# Antibody Fv variants against ParM

The target is chromosome segregation protein ParM from Enterobacteriaceae: MNNANMLEDGTEHRLERFSRIQKDALVLLLLCKEKGTAIVPFTRLLGFINSVPDCQVVAESNLRKSLKTLQQNGYVWKYRNKNDLTVSFELTSSGELQATSFRVRRLEAWGQADE

The starting Fv, numbered sequentially along each chain: VH: EVQLVESGGGLVQPGGSLRLSCAASGFTFRFFEMNWVRQAPGKGLEWVGEIQIKGFGYTTHYAESVKGRFTISRDDSKNSLYLQMNSLKTEDTAVYYCARGGIGEPTEGRYIPTGNPWGQGTTVTVSS VL: DIVMTQTPLSLSVTPGQPASISCKSSQSVEDDVGQIELNWVLQKPGQSPQRLIYEASNRASGVPDRFSGSGSGTDFTLKISRVEAEDVGVYYCMQDYAVWTFGQGTKLEIK

All structures are modeled, and every verdict on binding is a prediction drawn from them, not a measurement.

## The light-chain loops and their VH neighbors

Round 1 tries VL V33W/W100D. VL Val33 sits against ParM Phe42, Arg64, Val87 and Phe89, while VL Trp100 grazes ParM Lys82. Predicted affinity decreases sharply. The new tryptophan also reaches ParM Leu67, Lys68 and Lys78, and the aspartate forms a salt bridge with Lys82, but the pose shifts and that lysine loses its bonds to VH Glu50 and Gln52. Excess bulk or competition for the lysine could be responsible.

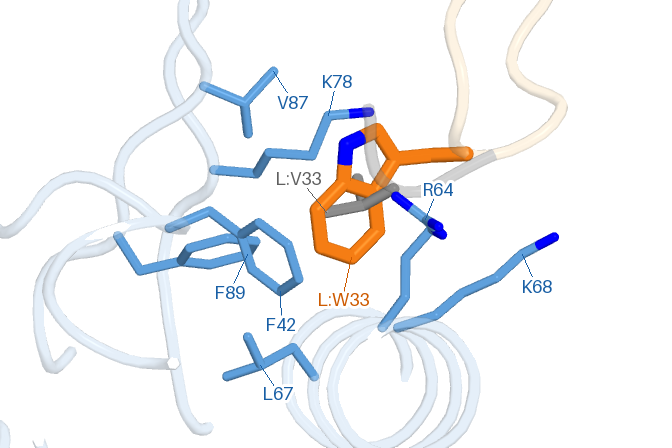
VL V33W near ParM Phe42, Arg64, Val87 and Phe89, with the old side chain gray, the new one orange and target residues blue. Throughout, dashed lines are the polar contacts of just the one model drawn; a bond that most other predictions lack is treated as absent in the text.

Round 2 pairs VH Y111T with VL A98Y. The original tyrosine leans on ParM Gln72, and the alanine's backbone hydrogen-bonds to ParM Lys82. Predicted affinity is essentially unchanged. The Gln72 contact goes, perhaps offset as VL Tyr98 packs against ParM Lys82 and Leu85 and VH Thr59 bonds to ParM Asn83.

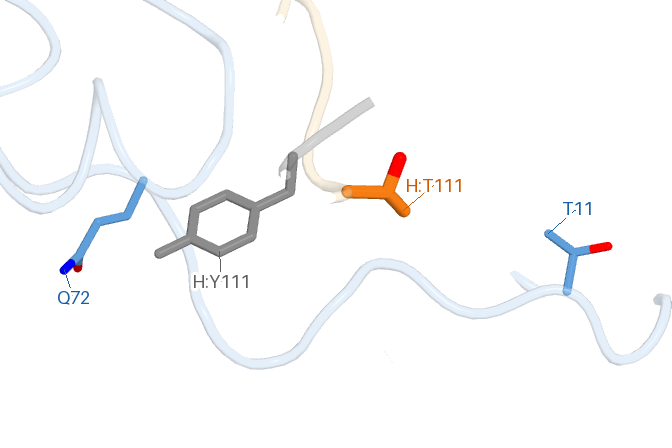
VH Y111T with ParM Thr11 and Gln72.

In round 3, VH T59S and VL D32P replace a threonine touching ParM Asn83 and an aspartate that touches ParM Val87 and bonds through its backbone to Arg64. The pair is computed to be neutral. Serine hydrogen-bonds to Asn83, while proline keeps the Val87 contact without the Arg64 bond, suggesting some latitude at both sites.

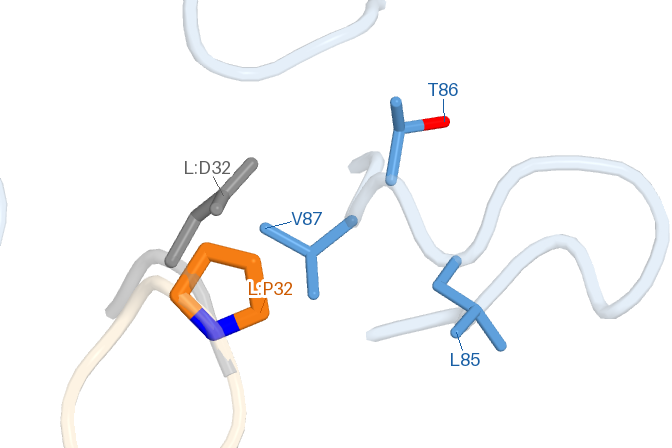
VL D32P beside ParM Leu85, Thr86 and Val87.

## CDR-H3 and CDR-H2

Round 4 makes VH I103D/E108I at two positions with no stable target contact. Predicted affinity increases, and this becomes the best design so far. The contacts do not explain the gain: VH Asp103 has no steady partner, VH Ile108 only brushes ParM Ser94, and VL Gln35 loses its bond to ParM Gln71.

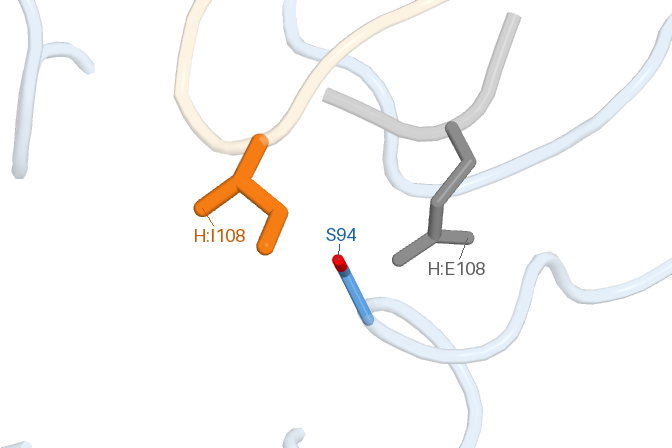
VH E108I near ParM Ser94, with the old binder laid onto the new pose.

Round 5 introduces VH F56Y/P106F. The original phenylalanine lies against ParM Ile39, Tyr79 and Asn81, and the proline against Gly74 and Trp77. The change is computed to be unfavorable. Although VH Tyr56 keeps its packing and adds a hydrogen bond to ParM Ser88, VH Phe106 touches ParM Gln72 instead. Losing proline's compact fit against Trp77 may outweigh the new bond.

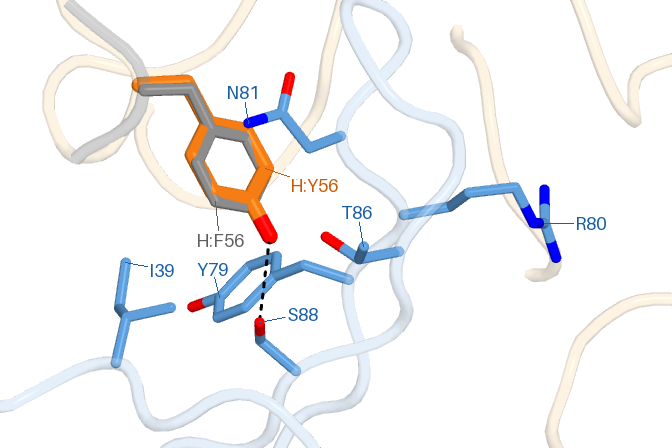
VH F56Y among ParM Ile39, Tyr79, Asn81 and Ser88.

Round 6 combines VH I53V, at a contact with ParM Tyr79, and VL A98E, at the backbone bond to ParM Lys82. Predicted affinity is lower. Both interactions survive, though VL Asp32 slips off ParM Val87, so the cause is unclear. Valine may cover the tyrosine less fully, or glutamate may pay for shedding water without gaining a salt bridge.

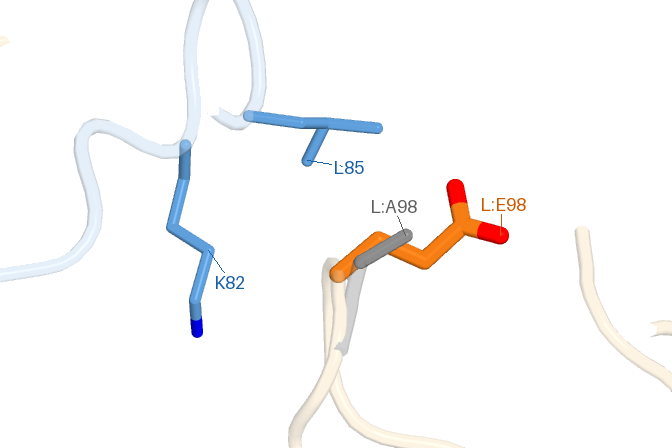
VL A98E beside ParM Lys82 and Leu85.

## CDR-L1 and ParM's basic patch

Round 7 applies VH I108E and VL Q35D. The isoleucine skims ParM Ser94, and the glutamine hydrogen-bonds to ParM Lys78. The pair is computed to be favorable and is carried forward, restoring VH Glu108 while keeping VH Asp103. VL Asp35 forms salt bridges with ParM Lys68 and Lys78, and VL Glu55 also engages Lys68. Since VH Glu108 remains peripheral, this charge pairing is the likelier cause.

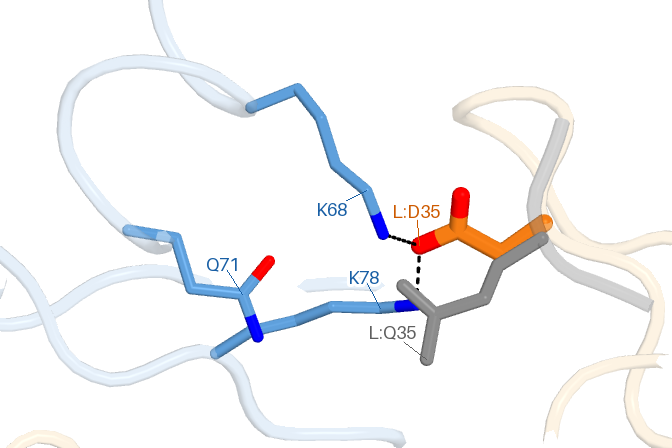
VL Q35D with ParM Lys68, Gln71 and Lys78.

Round 8 tests VL D31Q/A98V. The aspartate pairs with ParM Lys78 and Arg80 and touches Val87; the alanine bonds to ParM Lys82 and now touches Leu85. Predicted affinity is far lower. The complex cannot be modeled reliably, so new contacts are unknown. Removing an acid from between two basic residues is a plausible cause, though valine may contribute.

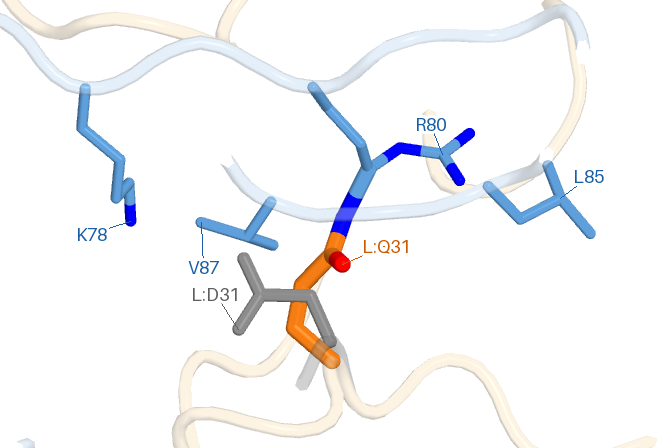
VL D31Q with ParM Lys78, Arg80 and Val87.

Round 9 brings VH T59L and VL V33N. The threonine rests on ParM Asn83, and the valine nestles among ParM Phe42, Arg64, Lys78, Val87 and Phe89. Predicted affinity decreases. Leucine hardly reaches Asn83, while asparagine bonds to ParM Gln71 but leaves Phe42, Arg64 and Val87. VL Glu55 also loses its salt bridge. A polar amide probably suits this largely hydrophobic site poorly.

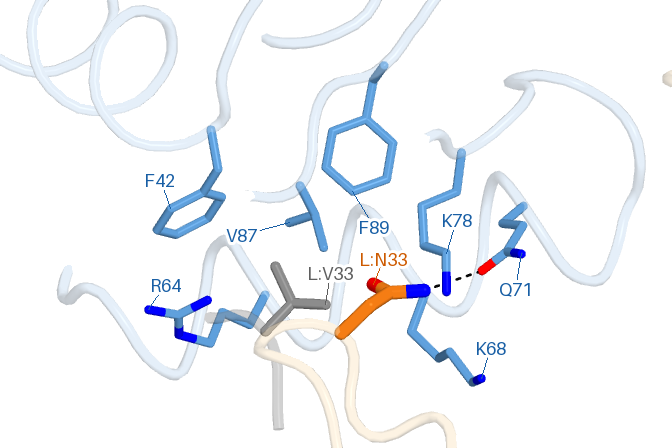
VL V33N among ParM Phe42, Gln71, Val87 and Phe89.

## Around ParM Arg80 and Lys82

In round 10, the substitutions are VH R110G and VL D96P. The arginine grazes ParM Leu7, Asn73 and Gly74; the aspartate has a salt bridge to ParM Arg80 and backbone bonds to Arg80 and Lys82. Predicted affinity holds about level. Glycine remains marginal and proline keeps both backbone bonds, although the salt bridge and the VL Tyr97 bond to Arg80 disappear. Backbone may matter more than charge at VL position 96.

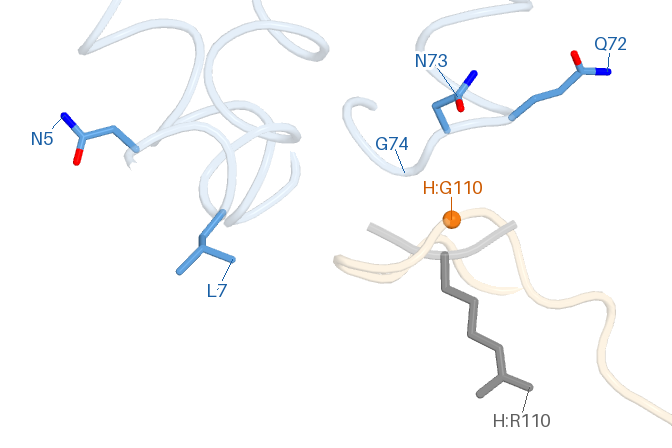
VH R110G near ParM Leu7, Gln72, Asn73 and Gly74.

Round 11 makes VH E50Y/G55F, replacing a glutamate paired with ParM Lys82 and a glycine just within reach of ParM Ile39. The result is computed to be unfavorable. Tyrosine touches Lys82 but cannot balance its charge. VH Phe55 takes over Ile39 from VH Phe56, and VH His61 loses its Lys82 packing and its bond to ParM Asn83. Either the missing charge or local crowding could explain the loss.

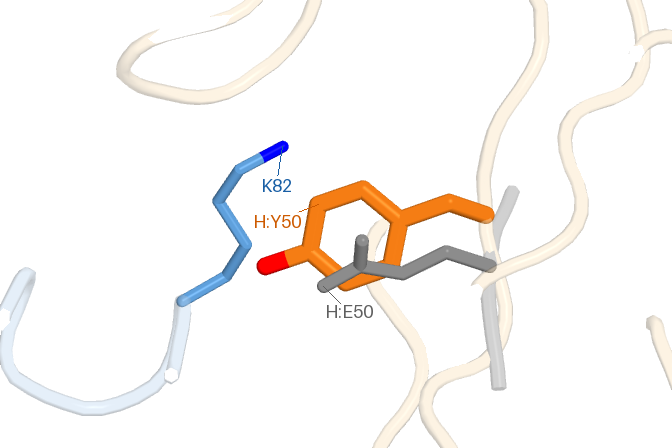
VH E50Y beside ParM Lys82.

Round 12 tries VL D31N/D32L. Both aspartates touch ParM Val87; the first bridges to Lys78 and Arg80, and the second's backbone bonds to Arg64. Predicted affinity is lower. Asparagine retains only the Val87 contact, while leucine keeps the Arg64 bond and moves onto ParM Thr86. VH Glu50 and VL Glu37 each lose a salt bridge, though VL Glu55 gains one. Asparagine closely matches aspartate in shape, so lost charge is a likely factor.

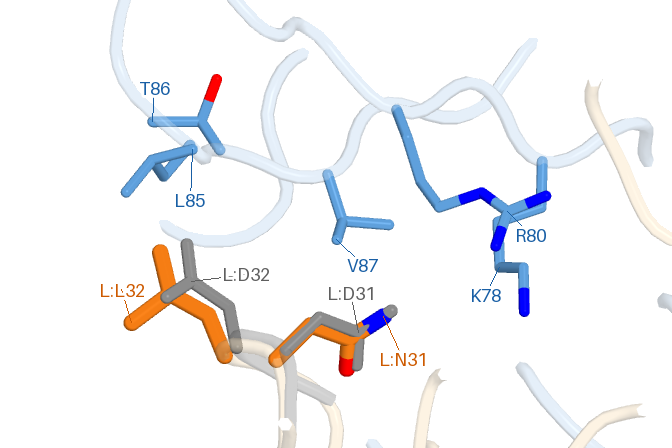
VL D31N/D32L with ParM Lys78, Arg80, Thr86 and Val87.

Round 13 introduces VL D32Y/E37W, changing that same aspartate by ParM Arg64 and Val87 and a glutamate paired with ParM Lys78 and Arg80. This is computed to be strongly unfavorable. Tyrosine reaches ParM Phe42, Thr43 and Thr86, and tryptophan lies against the two basic residues without salt bridges. VL Val33 loses ParM Lys78 and Phe89, and VL Asp96 loses its backbone bond to Arg80, suggesting that the large rings disturb their neighbors.

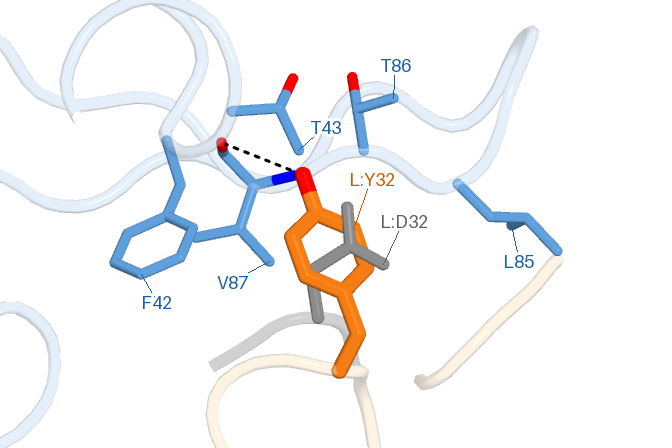
VL D32Y near ParM Phe42, Thr43, Thr86 and Val87.

## Along the ParM strand from Trp77 to Asn81

Round 14 pairs VH F31H with VL E37Q. The phenylalanine rests on ParM Trp77, and the glutamate bridges to ParM Lys78 and Arg80. Predicted affinity is higher, making this the best design so far. Histidine keeps the Trp77 contact and hydrogen-bonds to ParM Tyr79, while VH Pro106 and Tyr111 extend their packing. Glutamine touches Arg80 without salt bridges, and VL Asp31 loses its own bridge to Arg80. The VH gains may outweigh these losses, or a neutral residue may ease repulsion among the binder's clustered acids.

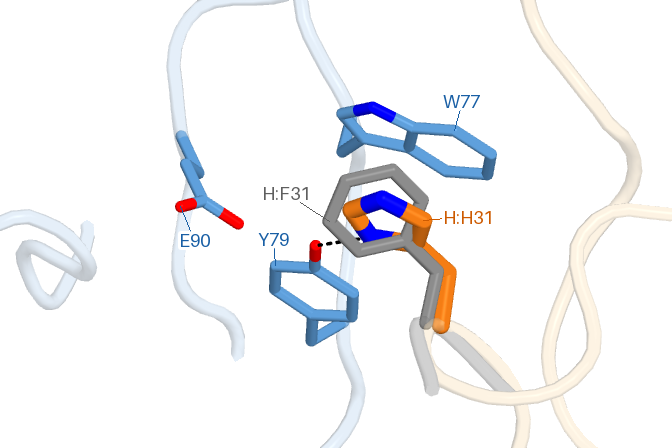
VH F31H with ParM Trp77, Tyr79 and Glu90.

Round 15 lengthens two acids through VH D103E and VL D32E. By now VH Asp103 forms salt bridges with ParM Lys78 and Arg80, while VL Asp32 bonds to ParM Arg64 and the Val87 backbone. Predicted affinity scarcely moves. The glutamates preserve these interactions, and VL Glu32 adds packing against ParM Phe42 and Thr86, so either length seems to fit.

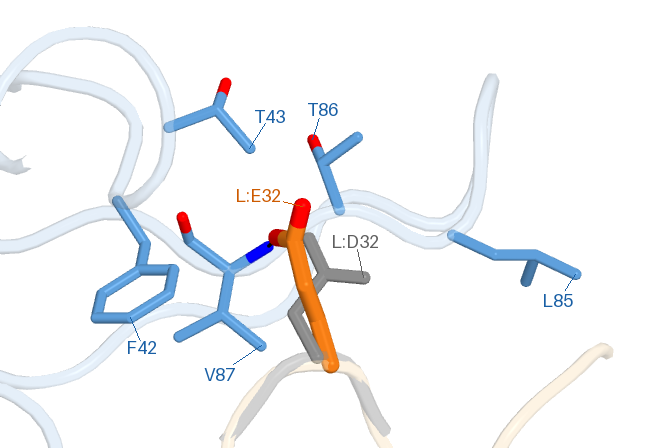
VL D32E beside ParM Phe42, Thr86 and Val87.

Round 16 combines VH F56N and VL D31F. The original phenylalanine covers ParM Ile39, Tyr79 and Asn81; the aspartate pairs with ParM Lys78 and touches Arg80 and Val87. Predicted affinity decreases. Asparagine bonds to the Arg80 backbone but leaves Ile39 and Tyr79, VL Phe31 cannot form a salt bridge, and VH Glu50 loses its bridge to ParM Lys82. Reduced hydrophobic cover and lost charge pairing may both contribute.

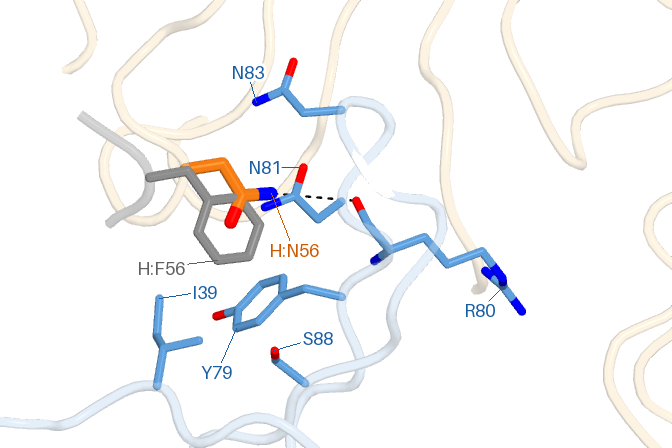
VH F56N among ParM Ile39, Tyr79, Arg80 and Asn81.

Round 17 tests VH G55A, where glycine brushes ParM Ile39, and VL Y97H, where tyrosine leans on ParM Leu85. The computed effect is negligible. Both contacts persist, suggesting that these modest changes are tolerated, although VH Phe56 leaves Ile39, VL Ala98 leaves Leu85 and VH His61 loses its bond to ParM Asn83.

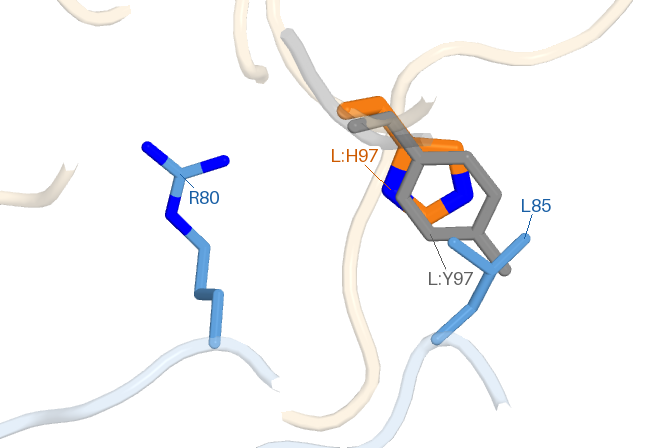
VL Y97H beside ParM Arg80 and Leu85.

## The whole interface

The best design overall comes from round 14. It carries VH F31H/I103D and VL Q35D/E37Q, with a confidently modeled interface and far higher predicted affinity than the start: VH: EVQLVESGGGLVQPGGSLRLSCAASGFTFRHFEMNWVRQAPGKGLEWVGEIQIKGFGYTTHYAESVKGRFTISRDDSKNSLYLQMNSLKTEDTAVYYCARGGDGEPTEGRYIPTGNPWGQGTTVTVSS VL: DIVMTQTPLSLSVTPGQPASISCKSSQSVEDDVGDIQLNWVLQKPGQSPQRLIYEASNRASGVPDRFSGSGSGTDFTLKISRVEAEDVGVYYCMQDYAVWTFGQGTKLEIK

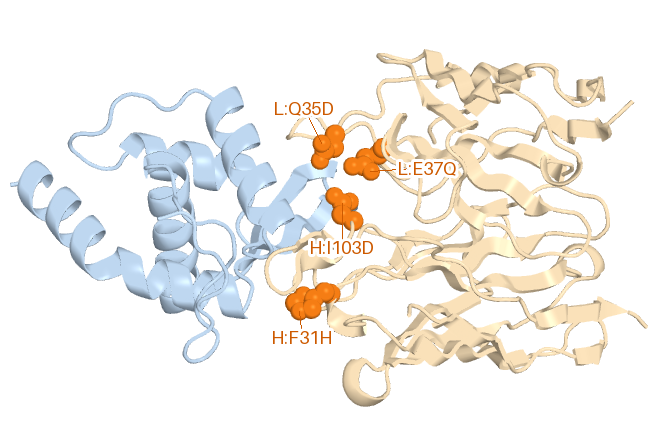
The final complex, with ParM pale blue, the Fv pale orange and side chains that differ from the start as orange spheres.

The predictions favor well-placed acids facing ParM's basic residues: VL Asp35 and Glu55 at Lys68, VL Asp31 and Asp35 at Lys78, VH Asp103 at Lys78 and Arg80, and VH Glu33 and Glu50 at Lys82. Every variant lacking VL Asp31 has lower predicted affinity. Not every acid is needed, however, since VL position 37 accepts glutamine and VL position 96 accepts proline with its backbone bonds intact.

Around these charges, the models favor a compact hydrophobic residue at VL 33, an aromatic ring at VH 56 over ParM Ile39 and Tyr79, proline at VH 106 against ParM Trp77, and a ring that can hydrogen-bond at VH 31. They disfavor tryptophan at VL 33 or 37, a small polar residue at VL 33 or VH 56, and loss of the acid at VH 50. Extra contacts from a bulky residue often come at its neighbors' expense. Because the substitutions come in pairs, each single-position preference remains an inference.